The target is acylphosphatase: MIGSHISIYGEVQGSGFRSWAKEESLKLNLSGWARKASDGSIEIFVQGEQESVNSFISLCWDGPSFAHVDDVLAQDGQHDEGLVGFEIY

The starting antibody Fv, with its heavy (H:) and light (L:) chains each numbered sequentially: VH: DVQLVESGGGLVQPGGSLRLSCTVSGITSGKFSVTWVRQAPGKGLEYIGYIDPSSSASYADSVKGRFTISKDTSKNTVYLQMNSLRAEDTAVYYCARGEKNYVSFSLWGQGTLVTVSS VL: DIQMTQSPSTLSASVGDRVTITCQSSQNLGLLNSLSWYQQKPGKAPKLLIYWASSLQSGVPSRFSGSGSGTEFTLTISSLQPDDFATYYCAGGNDNSPLTFGQGTKLEIK

Backbone model:
Amino acid sequence: MIGSHISIYGEVQGSGFRSWAKEESLKLNLSGWARKASDGSIEIFVQGEQESVNSFISLCWDGPSFAHVDDVLAQDGQHDEGLVGFEIY
Amino acid sequence: DVQLVESGGGLVQPGGSLRLSCTVSGITSGKFSVTWVRQAPGKGLEYIGYIDPSSSASYADSVKGRFTISKDTSKNTVYLQMNSLRAEDTAVYYCARGEKNYVSFSLWGQGTLVTVSS
Amino acid sequence: DIQMTQSPSTLSASVGDRVTITCQSSQNLGLLNSLSWYQQKPGKAPKLLIYWASSLQSGVPSRFSGSGSGTEFTLTISSLQPDDFATYYCAGGNDNSPLTFGQGTKLEIK
Repeated sequence: MIGSHISIYGEVQGSGFRSWAKEESLKLNLSGWARKASDGSIEIFVQGEQESVNSFISLCWDGPSFAHVDDVLAQDGQHDEGLVGFEIY
Repeated sequence: DVQLVESGGGLVQPGGSLRLSCTVSGITSGKFSVTWVRQAPGKGLEYIGYIDPSSSASYADSVKGRFTISKDTSKNTVYLQMNSLRAEDTAVYYCARGEKNYVSFSLWGQGTLVTVSS
Repeated sequence: DIQMTQSPSTLSASVGDRVTITCQSSQNLGLLNSLSWYQQKPGKAPKLLIYWASSLQSGVPSRFSGSGSGTEFTLTISSLQPDDFATYYCAGGNDNSPLTFGQGTKLEIK
């Protein structure tokens, strides 16, 4: 069980990225959240099994069909036992 | 689709300056990261510095204070400004980019040679 | 800062041999910044072989494999081919330390 804080850069806000992240996280049995950042990026936190977290990070390089992803930065994050499901903020 | 091309290498005297460029194709927002890695002749790979998508840069201790990394987002180009050059800075300089994390460089430029000699 | 130490520095082997190269870090590497392995031939840029310690990069032959976590990592070539004589580097970091390369392992024909 690991967590990751992910920043998605590119033409990504307004692309449905946060809803897409929710769908993909649930398919992978991940919990977390997604939000827009003021610098134009999307911030995502996911937690779960390491293989599922790695798969999710790989999927973020593609994103939803209207996104153009220029970079994905992922960092180790602290597991949050109180977090269930996936929230869009 | 993403490719990296370094340029700007050459011969320079000790104490001199040189600016290298790394042009990144296939980028749409200017929000991208690049890592600089060098290799002295016959030696191993050495991390030099990194610029993140927000244009914040970090440096190896060996070059701190002498090298500056910057980005021109309108040209999708990263610059390595090298000042106060020394003989030990002689190397092939690569720009590299990770597509999984910042240590998984799946993309490398061809390299540009910098020679620091009197 | 993290130090990455490779063993051995030079390795002589024959085509068909199974070879193992190790990389030891002075600190735990992050799970998402875990170790990468590179192959480099003279005059060429390095080529990524393995990322996230054990994930095989697209286009890399399956005779290459990686394992390990924390501070100890291994690159294995299961049956050495003529194209595999090269220098190999590990690289890794964590959220608090700069990226570091190992010193390299030169794999030579016996």

All structures here are modelled, and each effect on binding is a prediction from the modelled interface, not a measurement.

## H:Pro53→Ala

In CDR-H2, H:Pro53 rests against the target's Tyr9, Asp71 and Leu73. Can alanine do the same job? The predicted effect is strongly negative, and the model no longer places the antibody with confidence. Proline's ring probably both fills this spot on the target's strands and stiffens the loop.

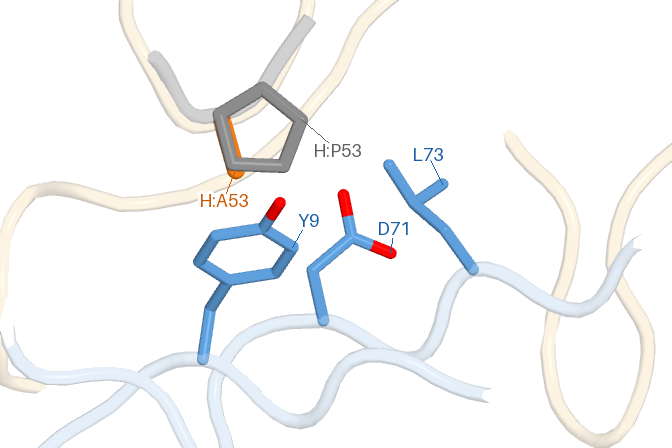
H:Pro53→Ala beside Tyr9, Asp71 and Leu73, with the old side chain gray, the new one orange and target residues blue. Here and below, any dashes link polar atoms that lie close in one sampled model; a bond that most other predictions lack is treated as absent in the text.

## H:Val103→Ala

Does it matter if CDR-H3's H:Val103, which has no lasting contact with the target, shrinks to alanine? Computed binding goes up, and this variant becomes the parent. Alanine makes no steady contact either, so any benefit is presumably indirect, perhaps through how the loop settles.

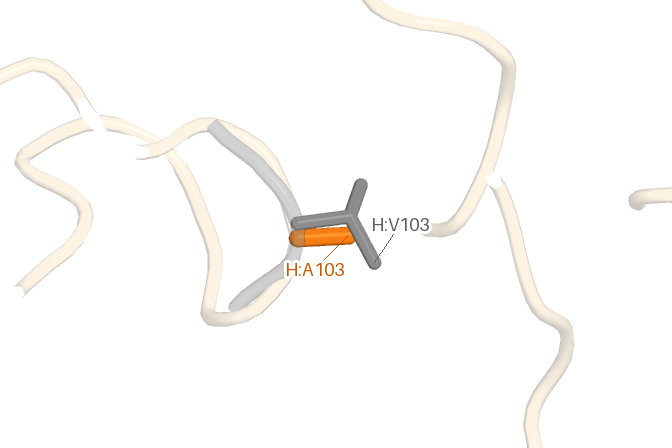
H:Val103→Ala, with no target residue near enough to show.

## H:Glu99→Met

H:Glu99, also in CDR-H3, hydrogen-bonds through its backbone to the target's Trp61. What does methionine do here? The calculation favors the swap, and it is carried forward.

Methionine lies against Ile57 and Trp61, a greasy helical patch that likely suits a flexible, uncharged side chain. Nearby, H:Asn101 and H:Tyr102 reach the target's Ala74, and H:Tyr102 bonds to Asp76. The salt bridge from H:Arg97 to Asp71 is lost, as are some L:Leu32 contacts.

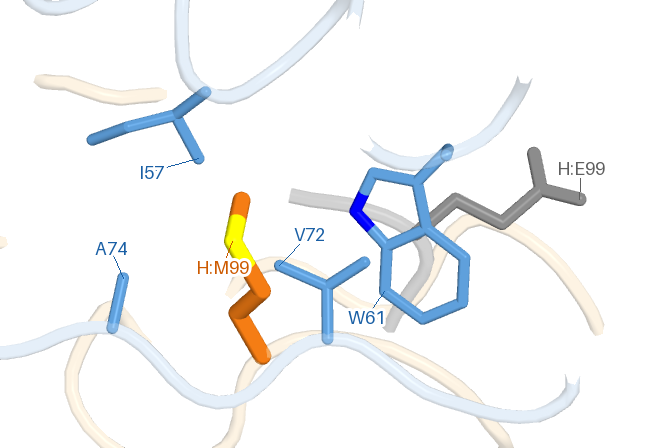
H:Glu99→Met near Ile57, Trp61, Val72 and Ala74, with the old binder laid onto the new pose.

## L:Leu32→Glu

In the parent, L:Leu32 of CDR-L1 touches the target's Ile2 and Gln50. What if it becomes glutamate? Computed binding holds level, so the parent stays. The new charge sits near the like-charged Asp76, while H:Arg97 regains its salt bridge. Leucine's packing seems dispensable.

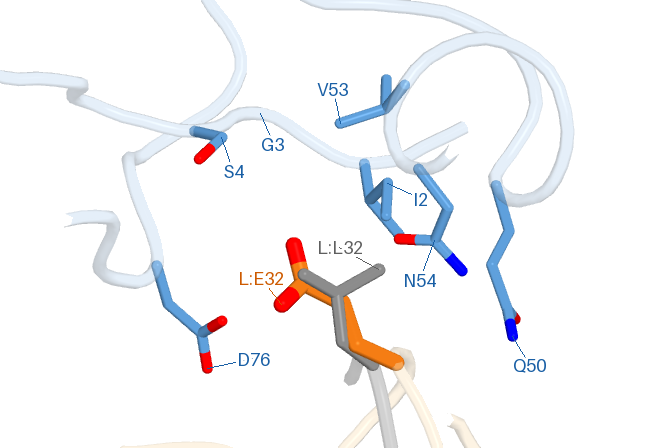
L:Leu32→Glu among target residues including Ile2, Gln50 and Asp76.

## H:Ser33→Met

H:Ser33 in CDR-H1 hydrogen-bonds to the target's Asp71 with both backbone and side chain. How does methionine compare? The predicted effect is negative. The backbone bond survives, but the hydroxyl's is gone, and H:Asn101 loses its bond to Ala74. A small hydrogen-bond donor is probably the better partner for this carboxylate.

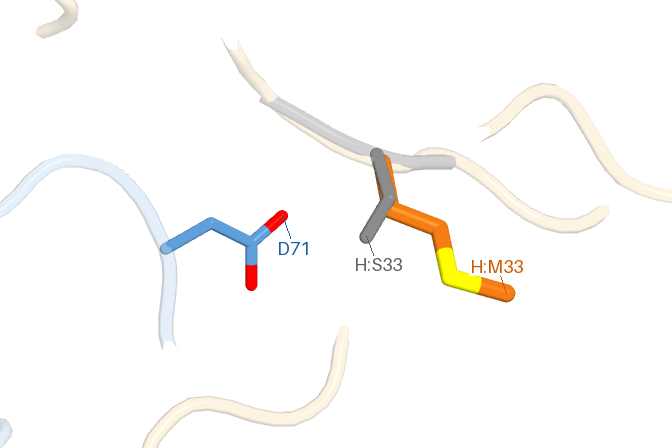
H:Ser33→Met next to the target's Asp71.

## L:Leu31→Val

What happens when L:Leu31, which leans on the target's Ile2, is shortened to valine? The calculation sees little difference, and leucine stays. Valine still reaches Ile2 and also touches Asp76, suggesting that either hydrophobic shape will serve.

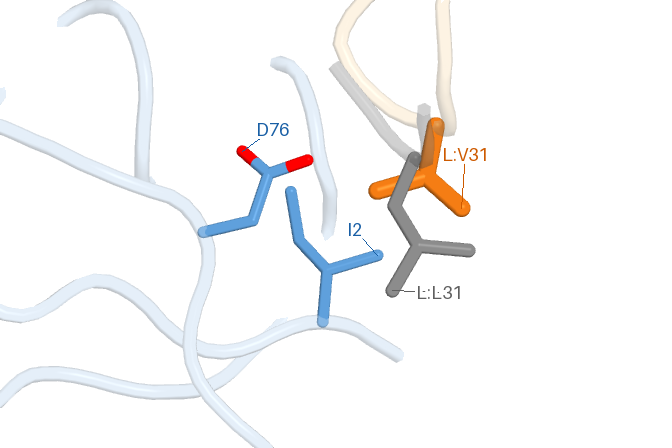
L:Leu31→Val with the target's Ile2 and Asp76.

## H:Lys31→His

H:Lys31 of CDR-H1 lies against the target's Tyr9. Is histidine a match for it? Computed binding drops sharply. Histidine still meets Tyr9, though H:Ser29 comes away from Gly10. That modest change hardly explains the drop, but lysine's reach or positive charge may matter on this acidic target.

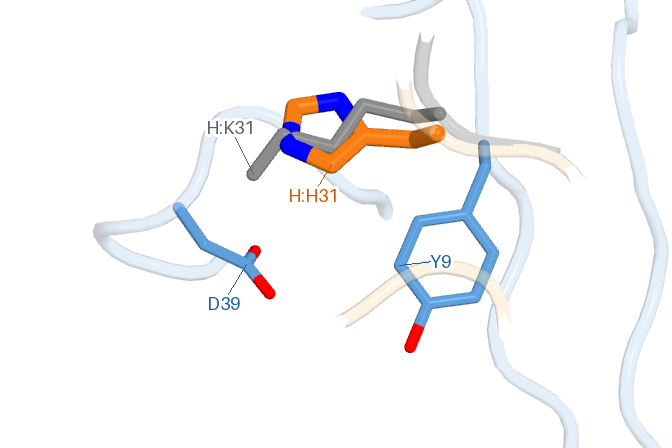
H:Lys31→His near the target's Tyr9 and Asp39.

## L:Leu32→Ser

Back at L:Leu32, what comes of trading its contacts with the target's Ile2 and Gln50 for a small polar side chain? The predicted effect is neutral, and the swap is set aside. Serine hydrogen-bonds to Asp76 and, through its backbone, to Gln50. Together with the glutamate variant, this points to a tolerant position.

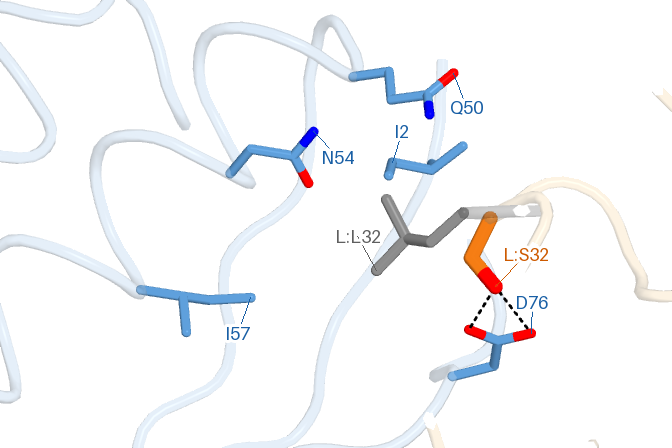
L:Leu32→Ser among target residues including Ile2, Gln50 and Asp76.

## H:Met99→Phe

H:Met99 nestles against the target's Ile57 and Trp61. How does an aromatic ring fare there? It is heavily disfavored by the calculation. Phenylalanine keeps those contacts and adds Val72, while H:Tyr102 exchanges its bond to Asp76 for one to Ala74's backbone. The rigid ring may fit less comfortably than methionine, despite touching more.

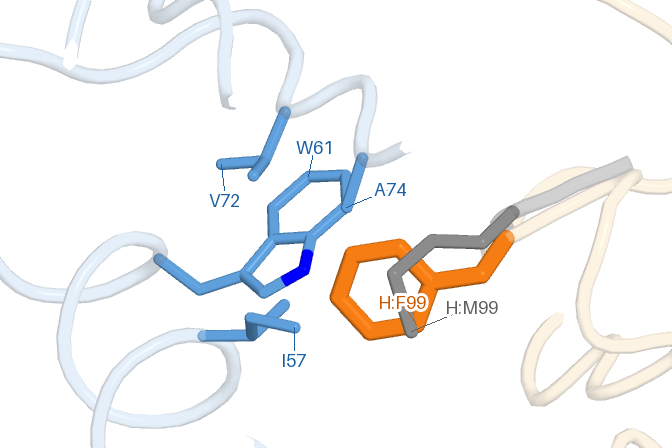
H:Met99→Phe beside the target's Ile57, Trp61, Val72 and Ala74.

## H:Met99→Lys

Could lysine, long and flexible like H:Met99, take its place against the target's Ile57 and Trp61? Computed binding falls steeply, so methionine remains. The packing disappears, leaving a backbone hydrogen bond to Trp61, just as glutamate had. This patch appears to suit neither charge.

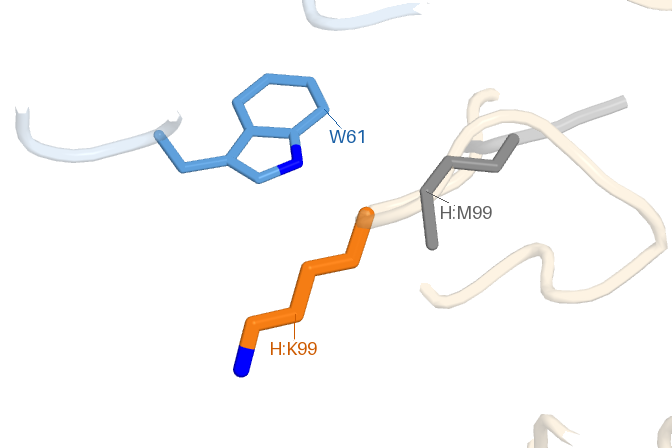
H:Met99→Lys by the target's Trp61, with the old binder laid onto the new pose.

## L:Asp95→Leu

L:Asp95 in CDR-L3 touches the target's Gln75, close to the acidic Asp76. What does an uncharged leucine change? Very little in the calculation, and the parent stands. Leucine only grazes Gln75 and Asp76, so any relief from repulsion may be offset by looser contact.

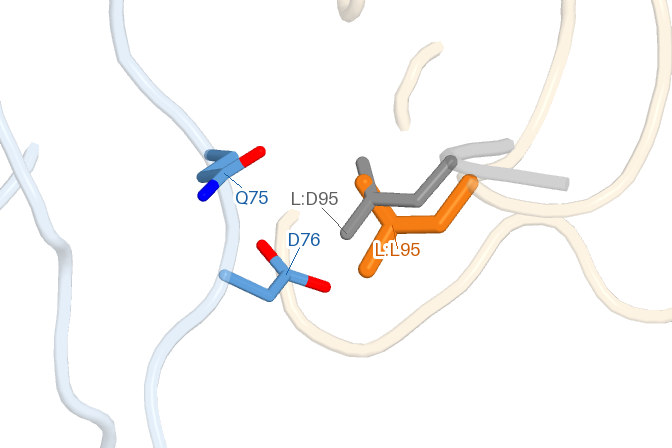
L:Asp95→Leu near the target's Gln75 and Asp76.

## H:Phe32→Ser

H:Phe32 merely brushes the target's Asp70 and Asp71. Can serine stand in? The predicted effect is large and negative. Serine brushes the same residues, H:Lys31 gains a bond to Asp39's backbone, and H:Tyr102 loses its bond to Asp76. These shifts explain little; the ring may instead brace CDR-H1 from within.

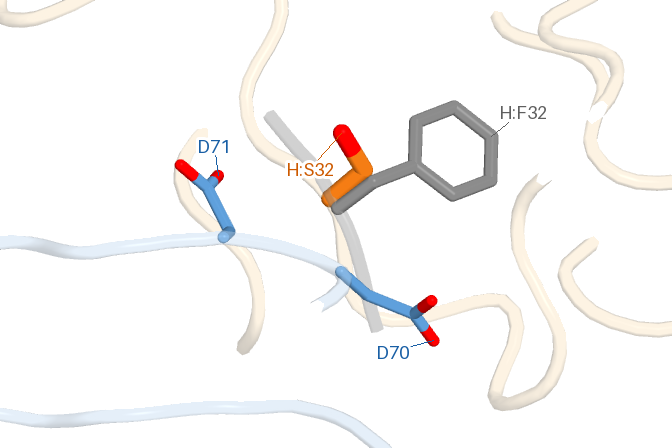
H:Phe32→Ser beside the target's Asp70 and Asp71.

## H:Tyr102→Thr

In CDR-H3, H:Tyr102 covers the target's Ala74 and Gln75 and hydrogen-bonds to Asp76. What follows a swap to threonine? Computed binding is essentially unchanged, and tyrosine is retained. Threonine has no steady hold on the target, and H:Asn101 lets go of Ala74, while H:Met99 reaches Val72. Tyrosine's contacts apparently add little, or are compensated.

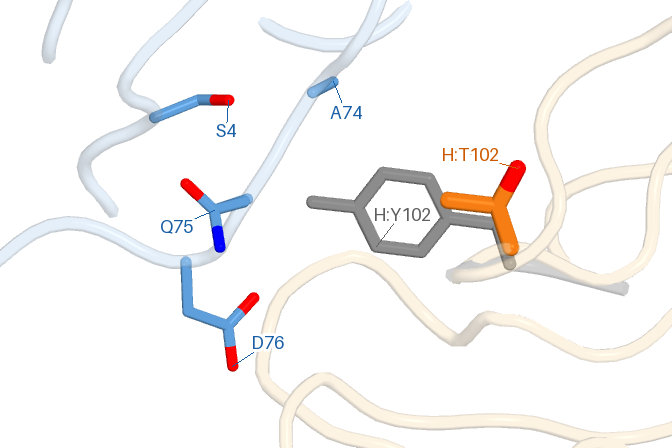
H:Tyr102→Thr with the target's Ser4, Ala74, Gln75 and Asp76.

## L:Ser34→Gly

L:Ser34 in CDR-L1 makes no stable contact with the target. Does removing its side chain register? The predicted effect is positive, making this variant the parent. Glycine also stays clear of the target, while H:Arg97 recovers its salt bridge to Asp71 and H:Tyr102 loses its bond to Asp76. Unsuccessful variants show the same exchange, so the cause is unclear; added backbone freedom is one possibility.

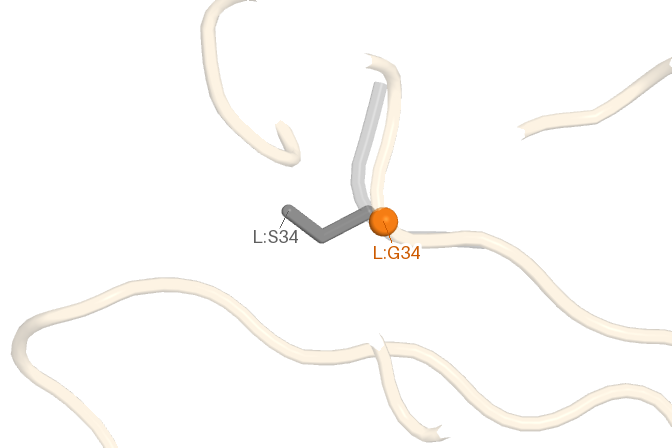
L:Ser34→Gly, with no target residue within drawing range.

## H:Asn101→Phe

H:Asn101 hydrogen-bonds to the backbone of the target's Ala74. What if phenylalanine sits there instead? The calculation strongly disfavors it. The ring cannot make that bond and only skims Trp61 and Ala74. Since the threonine variant lost the same bond without penalty, the ring's bulk is probably part of the problem.

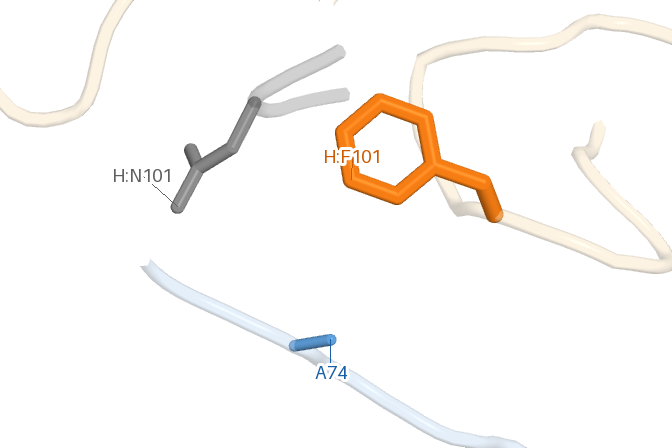
H:Asn101→Phe near the target's Ala74, with the old binder laid onto the new pose.

## What this target wants

The best design is H:Glu99→Met/H:Val103→Ala/L:Ser34→Gly, with a confidently modelled interface and computed binding far above the start: VH: DVQLVESGGGLVQPGGSLRLSCTVSGITSGKFSVTWVRQAPGKGLEYIGYIDPSSSASYADSVKGRFTISKDTSKNTVYLQMNSLRAEDTAVYYCARGMKNYASFSLWGQGTLVTVSS VL: DIQMTQSPSTLSASVGDRVTITCQSSQNLGLLNGLSWYQQKPGKAPKLLIYWASSLQSGVPSRFSGSGSGTEFTLTISSLQPDDFATYYCAGGNDNSPLTFGQGTKLEIK

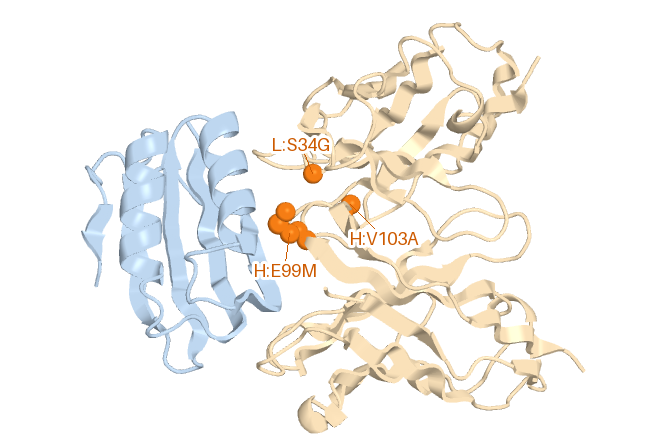
The final complex, with the target pale blue, the binder pale orange and the changed side chains as orange spheres.

The predictions favor a heavy chain that holds the target's acidic strand with hydrogen-bond donors: H:Thr28 and H:Ser29 at Asp70, and H:Ser33 and H:Arg97 at Asp71. Of these, only H:Ser33 was varied. They also favor keeping H:Lys31 and H:Pro53 against Tyr9, and the ring of H:Phe32 despite its faint contact.

In CDR-H3, the calculation prefers flexible, uncharged H:Met99 against the target's Ile57 and small, polar H:Asn101 by Ala74. Away from direct contact, it favors the smaller H:Ala103 and L:Gly34.

L:Leu31, L:Leu32, L:Asp95 and H:Tyr102, around the target's Ile2 and Asp76, accept the swaps tried with little predicted change. The things to avoid, by these predictions, are charge at H:99, phenylalanine at H:99 or H:101, and losing the side chains at H:31, H:32, H:33 or H:53.